The binder covers a surface of a bacterial IS200-like transposase where strands and a helix form a hydrophobic patch, next to a cluster of histidines and a positively charged rim. All structures and binding effects described here are computed predictions, not measurements.

Target: MVRPLRIEFSGGLYHITSRGNRKEAIYLSDEDRENFLSVLGDTCLKYRWLCHSYCLMTNHYHLLIETPLGNLSKGMRYLNGVYTQKFNTSHKRIGHVLQGRYKSILVEKDSYLLELSRYIVLNPVRARMVEKADEWHWSSYLATSGRVPVPSWLTVDWLLSSFGSN

Starting 81-residue minibinder: MSERLRREVAEVRREVLAFLEEHGIPSEAIENAEDNPAIAASLPKLLPIMLLIELWYAAEDDNDERVERLIAELQSLIRSQ

Structure prediction before any mutation:
């Protein structure tokens, strides 16, 4: 049986998750999370990704990514690969940090952008890591809610317009 | 995880997959999401799928407290429509 090819759409919007090995953290320190966000920003610039939301948990992450050039797989290879290299160098380890296959769900943007953005940034509350979303520094919540400067690679205009209109 | 909790995970997974099939989303599309992203674009109810992924991760990590909460959240979601 031949494995189905992944179909990448120009302008597709994806909810993306990727996790580490069973019971293993992919971030051991705040520096690891800072490095991941730096690589994510580089990926967005290199592949012209629109990042609408993110949340870095302990052993996995959630991203909401739009790909105008239809290059999800290339950008994901760069993101996970470069982060893996930085993690392994920092911790003097070798081998895989993230499981080889990330999960992606292609979604209709107009119908689900707000719902998914809320779901993504509320994960630390749902996991009882913090009591309120603004207590978790490692999600896009603080930038989207106006509490910190917006990184140049984070796309907030649609989301801010939705909150401001209500 | 206890044997009771493993059984509850299996039961809620079947309930969620049955709910999704009733709404036109075949089980294999969920089990192979990285292989069939185009099918996911037509899903009218994405939150149950997102929570099912979190349940898979929590169960793989033996995070019993989070597993119990996710089971309850999923049951509430699919039974309320």
């Amino acid at each position: 049986m031949v494995r189905p090819l992944r179909i990448e759409f120009s302008g597709g919007l994806y909810h993306i998750t990727s996790r580490g090995n069973r019971k293993e953290a992919i971030y051991l320190s705040d520096e690891d999370r800072e490095n991941f966000l730096s690589v994510l920003g580089d990926t967005c610039l290199k592949y012209r990704w629109l990042c609408h939301s993110y949340c870095l948990m302990t052993n996995h992450y959630h991203l909401l990514i739009e790909t105008p050039l239809g290059n999800l797989s290339k950008g994901m290879r760069y993101l996970n690969g470069v982060y893996t290299q930085k993690f392994n160098t920092s911790h003097k380890r070798i081998g895989h940090v993230l499981q080889g296959r990330y999960k992606s769900i292609l979604v209709e943007k107009d119908s689900y952008l707000l719902e998914l953005s809320r779901y993504i940034v509320l994960n630390p509350v749902r996991a009882r890591m913090v009591e309120k979303a603004d207590e978790w520094h490692w999600s896009s919540y603080l930038a989207t809610s106006g509490r910190v400067p917006v990184p140049s690679w984070l796309t907030v205009d649609w989301l801010l317009s939705s909150f401001g209109s209500n | 995880m206890s044997e009771r909790l493993r059984r509850e995970v299996a039961e809620v997974r079947r309930e969620v997959l049955a709910f999704l099939e009733e709404h036109g989303i075949p089980s294999e599309a969920i089990e192979n999401a990285e292989d069939n992203p185009a099918i996911a674009a037509s899903l009218p109810k994405l939150l149950p799928i997102m929570l099912l992924i979190e349940l898979w991760y929590a169960a793989e990590d033996d995070n019993d407290e989070r597993v119990e909460r996710l089971i309850a959240e999923l049951q509430s979601l699919i039974r309320s429509q």

## Design 1: Leu46→Ile and Arg66→Tyr

The binder's Leu46, on its main interface helix, rests against target Val107 and Tyr112. Arg66, on the next helix, hydrogen-bonds to the target's Arg126 backbone and touches Ala127. In summary, the pair is a predicted improvement, and both swaps stay.

Ile46 meets target Ile105 and Leu116, while Tyr66 lies against Arg126 and Ala127. Either could improve the nonpolar fit, but this design cannot separate them.

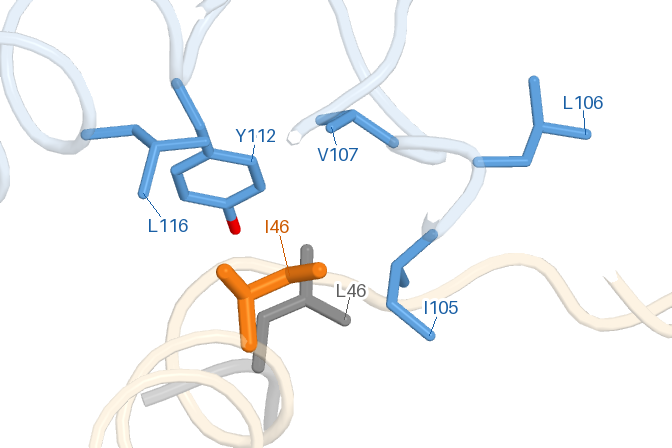
Leu46→Ile, old side chain gray and new orange, with target residues including Ile105, Tyr112 and Leu116 in blue. Only one of the repeated predictions is pictured each time, with dashes for its possible hydrogen bonds; a bond that most other predictions lack is treated as absent in the text.

## Design 2: Arg69→Tyr

The binder's Arg69 hydrogen-bonds to the backbone of target Arg126 and Ala127, close to positively charged Arg128. Tyrosine leaves the binder predicted to bind more weakly, so arginine stays.

The ring leans on target Arg126 without those hydrogen bonds, which probably outweigh any charge repulsion.

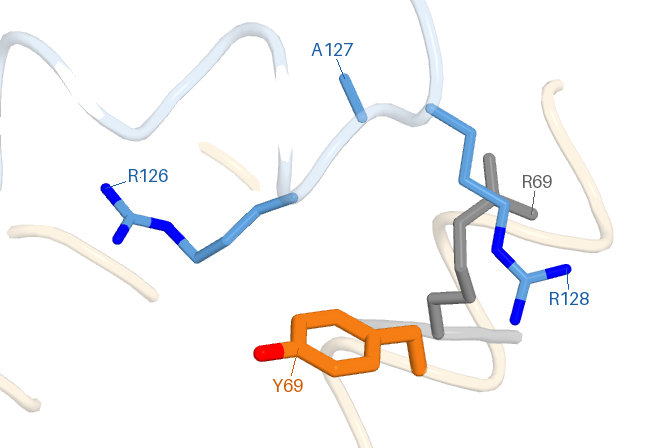
Arg69→Tyr beside target Arg126, Ala127 and Arg128.

## Design 3: Ala38→Pro and Asp61→Glu

The binder's Ala38 grazes target Ile7, while Asp61 forms a salt bridge with target Arg19 and hydrogen bonds with Asn59 and the Lys23 backbone. By the model's reckoning, this variant binds more weakly than the best design so far.

Pro38 touches target Arg6 and Ile7, and Glu61 keeps only Asn59. The longer acid may overshoot its partners, or proline may strain its helix.

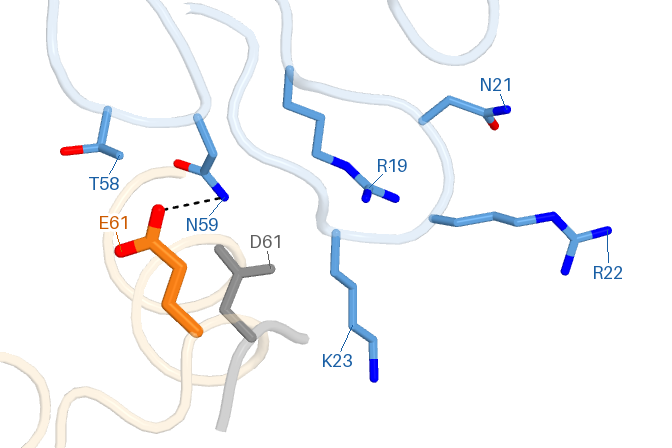
Asp61→Glu near target Arg19, Lys23 and Asn59.

## Design 4: Ile39→Val and Arg69→Tyr

The binder's Ile39 brushes target Ile105 and Leu106, and Arg69 holds the target backbone at Arg126 and Ala127. The predicted call for this pair: sharply reduced binding.

No reliable bound arrangement emerges. Tyr69 alone costs less, suggesting that valine adds to the damage, at least in this combination.

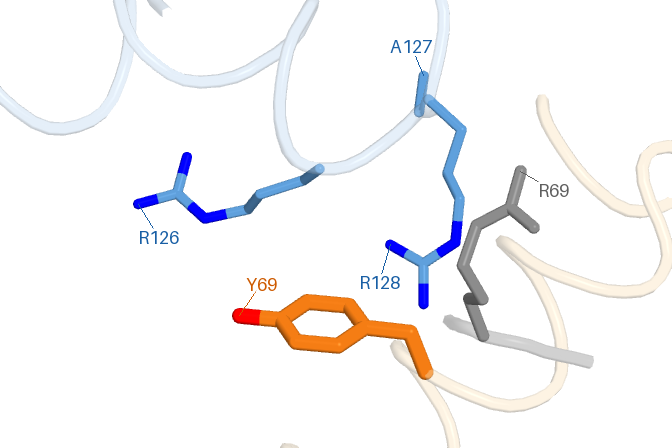
Arg69→Tyr with target Arg126, Ala127 and Arg128.

## Design 5: Ile49→Leu

Ile49, on the binder's main helix, sits against target Ile105. The swap amounts to a predicted improvement and is carried forward.

Leu49 keeps that partner, while binder Ala40 gains contact with target Leu106, and Ile46 with target Tyr112. Leucine generally suits helices better and may help its neighbors settle.

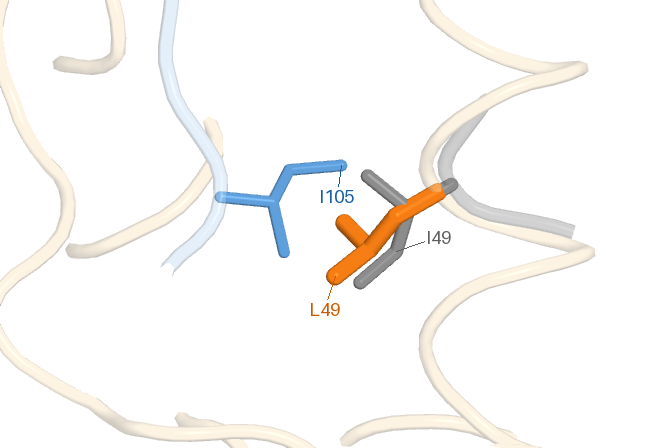
Ile49→Leu beside target Ile105.

## Design 6: Asp35→Trp

Asp35, in a binder loop, touches target Pro4. Tryptophan leaves the binder with weaker predicted binding and is dropped.

Trp35 lies against target Arg6, and binder Leu43 loses target Glu115 and Leu116. The bulky ring may shift the binder in ways that new contacts elsewhere cannot repay.

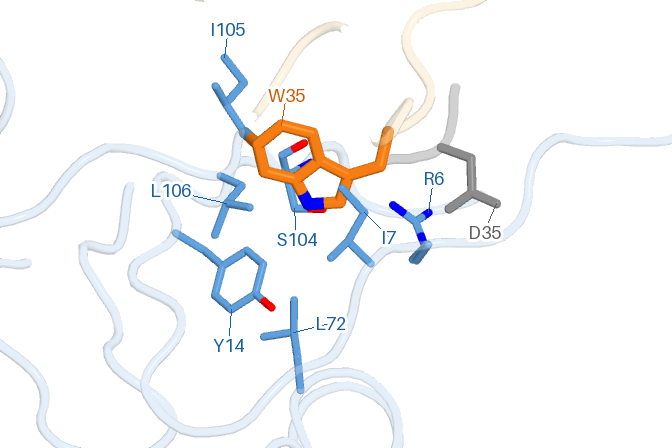
Asp35→Trp near target Arg6, Ile7 and Ser104, with the old binder laid onto the new pose.

## Design 7: Leu43→Trp

Leu43, early in the binder's main helix, nestles against target Tyr112, Glu115 and Leu116. The model rates the tryptophan variant a weaker binder than the best design so far.

Trp43 keeps only Tyr112, adding a backbone hydrogen bond to it. The ring seems too large to sit among all three.

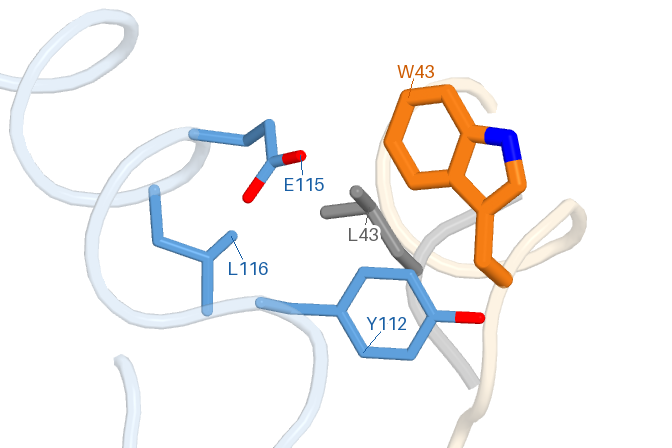
Leu43→Trp with target Tyr112, Glu115 and Leu116.

## Design 8: Pro44→Ala, Ile53→Leu and Trp56→Glu

Along the binder's main helix, Pro44 has no steady partner, Ile53 touches target Thr17 and Lys103, and Trp56 skims that lysine. The predicted call is enhanced binding, and all three swaps stay.

Leu53 contacts target Lys103 and Ile105, while Ala44 and Glu56 gain no partners. Binder Ala41 loses two backbone hydrogen bonds, but Asp35 now bonds to target Ser104 and the Ile7 backbone. A more stable helix may reseat the binder, though no single swap can take the credit.

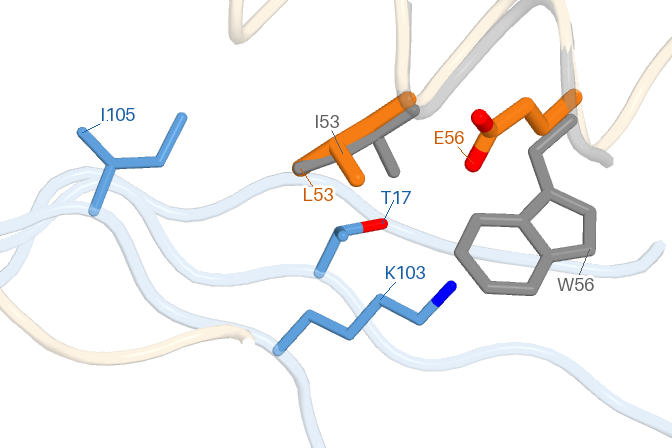
Ile53→Leu and Trp56→Glu with target Thr17, Lys103 and Ile105.

## Design 9: Asp35→Pro

The binder's Asp35 now hydrogen-bonds to target Ser104 and the backbones of Leu5, Ile7 and Leu106. The verdict on proline: a large predicted setback.

Pro35 makes no lasting contact. With neither a carboxylate nor a backbone NH, it presumably cannot anchor the loop.

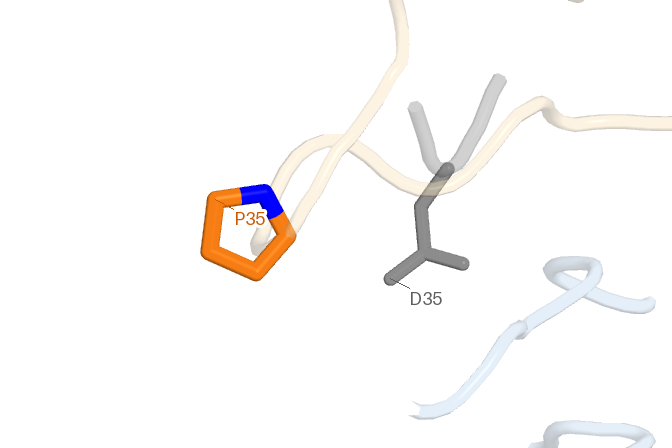
Asp35→Pro, with the old binder laid onto the new pose.

## Design 10: Ile46→Leu

The binder's Ile46 sits among target Ile105, Val107 and Tyr112. Restoring leucine leaves a binder predicted to be far weaker, so isoleucine remains.

Leu46 trades target Tyr112 for Leu116, and binder Asp35 loses its bonds to target Ile7 and Ser104. These side chains are the same size, so branching probably matters, with effects reaching the loop.

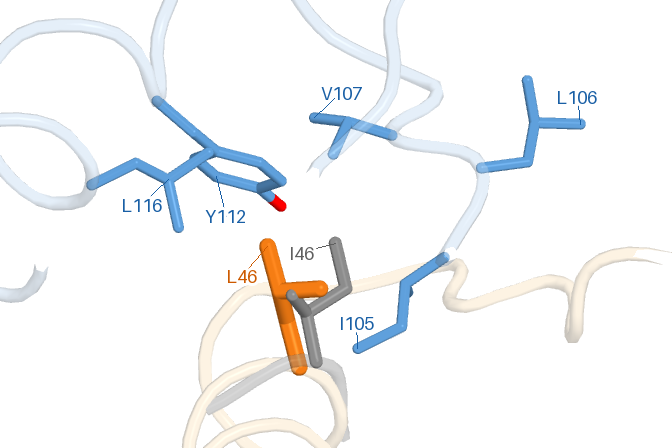
Ile46→Leu among target Ile105, Val107, Tyr112 and Leu116.

## Design 11: Ala41→Asn

The binder's Ala41 hydrogen-bonds through its backbone to target Tyr112. As modelled, the asparagine variant binds about as well as the best design so far, which keeps alanine.

Asn41 adds contact with target Glu108 and retains the bond, which plausibly needs no particular side chain.

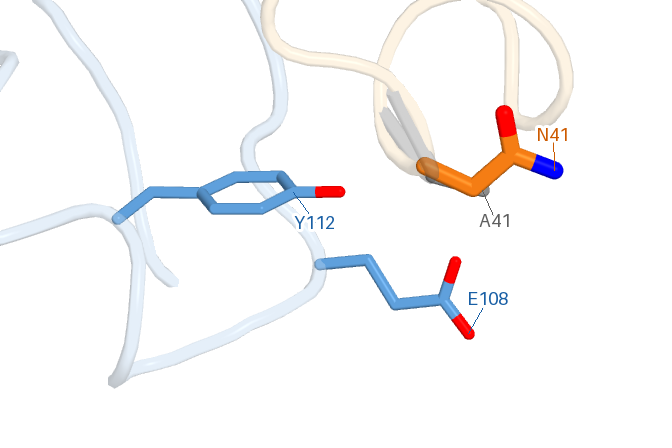
Ala41→Asn beside target Glu108 and Tyr112.

## Design 12: Ser42→Asp

Ser42, in the loop before the binder's main helix, lightly touches target Tyr112. Here the prediction is reduced binding, so serine stays.

Asp42 presses against Tyr112 but sits near the target's negative Glu108, and binder Asp35 loses hydrogen bonds. Repulsion may push this stretch out of place.

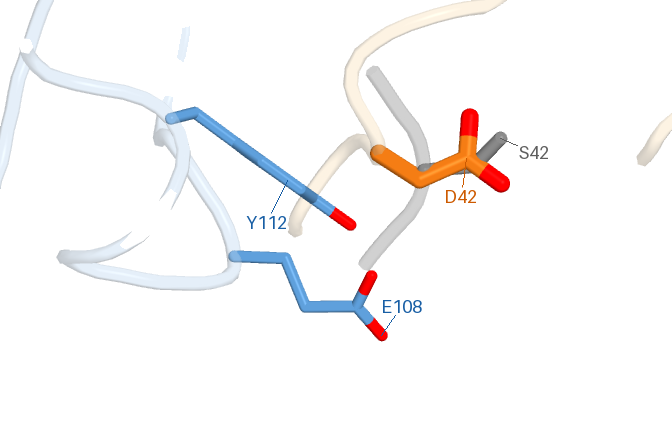
Ser42→Asp beside target Glu108 and Tyr112.

## Design 13: Ser76→Glu

Ser76, on the binder's last helix, has no steady target partner. In short, the swap is predicted to be neutral, and it is not kept.

Glu76 finds no partner either, which likely explains the result.

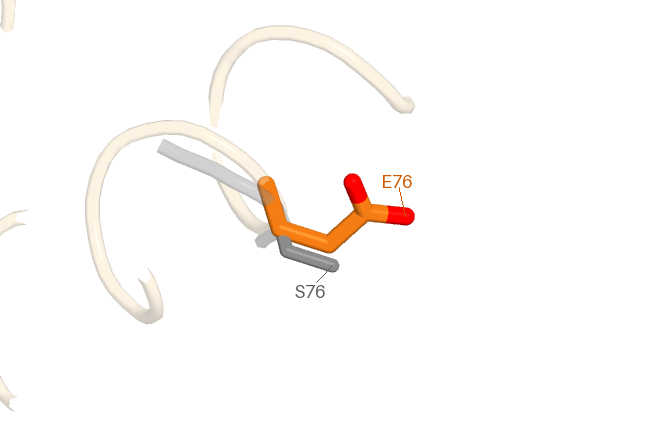
Ser76→Glu, with no target residue close enough to draw.

## Design 14: Tyr57→His and Tyr66→Ile

The binder's Tyr57 lies across target Thr17, Arg19 and His60, and Tyr66 covers target Arg126 and Ala127. These swaps leave predicted binding far weaker, and both are dropped.

The binder can no longer be placed with confidence. Smaller side chains may cover too little surface, but either swap could be responsible.

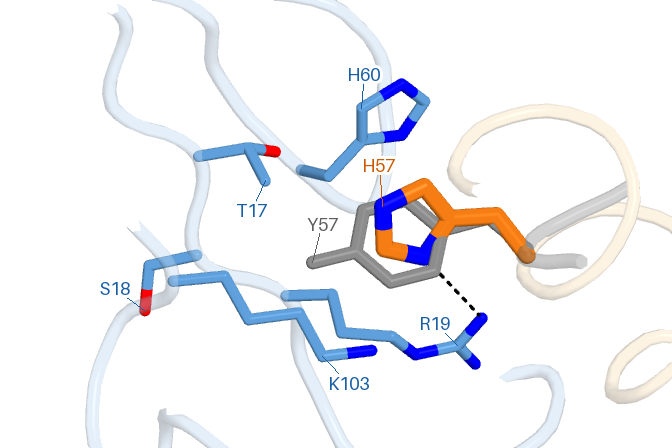
Tyr57→His near target Thr17, Arg19 and His60.

## Design 15: Ile46→Asn

The binder's Ile46 contacts target Ile105, Val107 and Tyr112. The model expects the asparagine variant to bind far more weakly than the best design so far.

Asn46 only grazes target Ile105, Leu106 and Val107, and binder Asp35 again loses hydrogen bonds. A polar amide probably suits this greasy patch poorly.

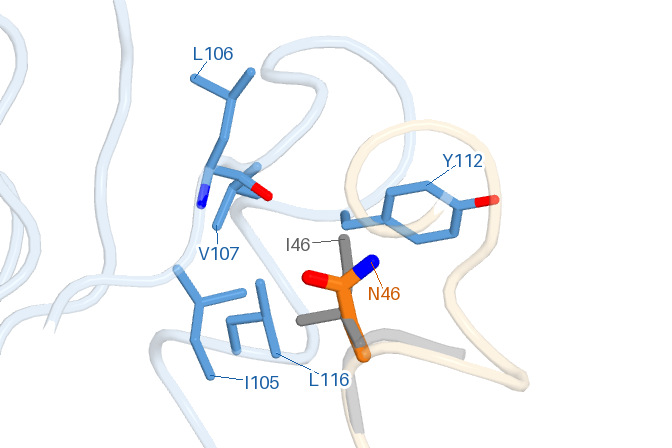
Ile46→Asn among target Ile105, Leu106 and Val107.

## What this target wants

Design 8 is the overall best, predicted to bind far better than the start, with a confidently modelled interface. It carries Pro44→Ala, Leu46→Ile, Ile49→Leu, Ile53→Leu, Trp56→Glu and Arg66→Tyr.

Final sequence: MSERLRREVAEVRREVLAFLEEHGIPSEAIENAEDNPAIAASLAKILPLMLLLELEYAAEDDNDEYVERLIAELQSLIRSQ

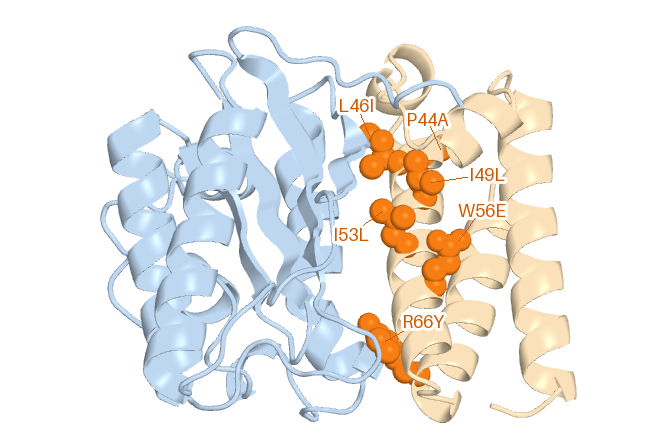
The final complex, target pale blue and binder pale orange, with side chains changed from the start as orange spheres.

The predictions favor a helix that lays medium-sized hydrophobic side chains over the target's Ile105, Val107, Tyr112 and Leu116. Shape counts: isoleucine is preferred at binder position 46, and leucine at 43 and 49.

Around this core, they favor polar anchors on the binder: Asp35 for target Ser104 and nearby backbone, and Arg69 for the target's Arg126 backbone. The best design also places Tyr57 and Asp61 by target Arg19, Tyr66 by target Ala127, and Glu54 by target His60 and His62, although none of these is tested alone.

They disfavor tryptophan or proline at binder position 35, an acid at 42, tryptophan at 43, leucine or asparagine at 46, and tyrosine at 69.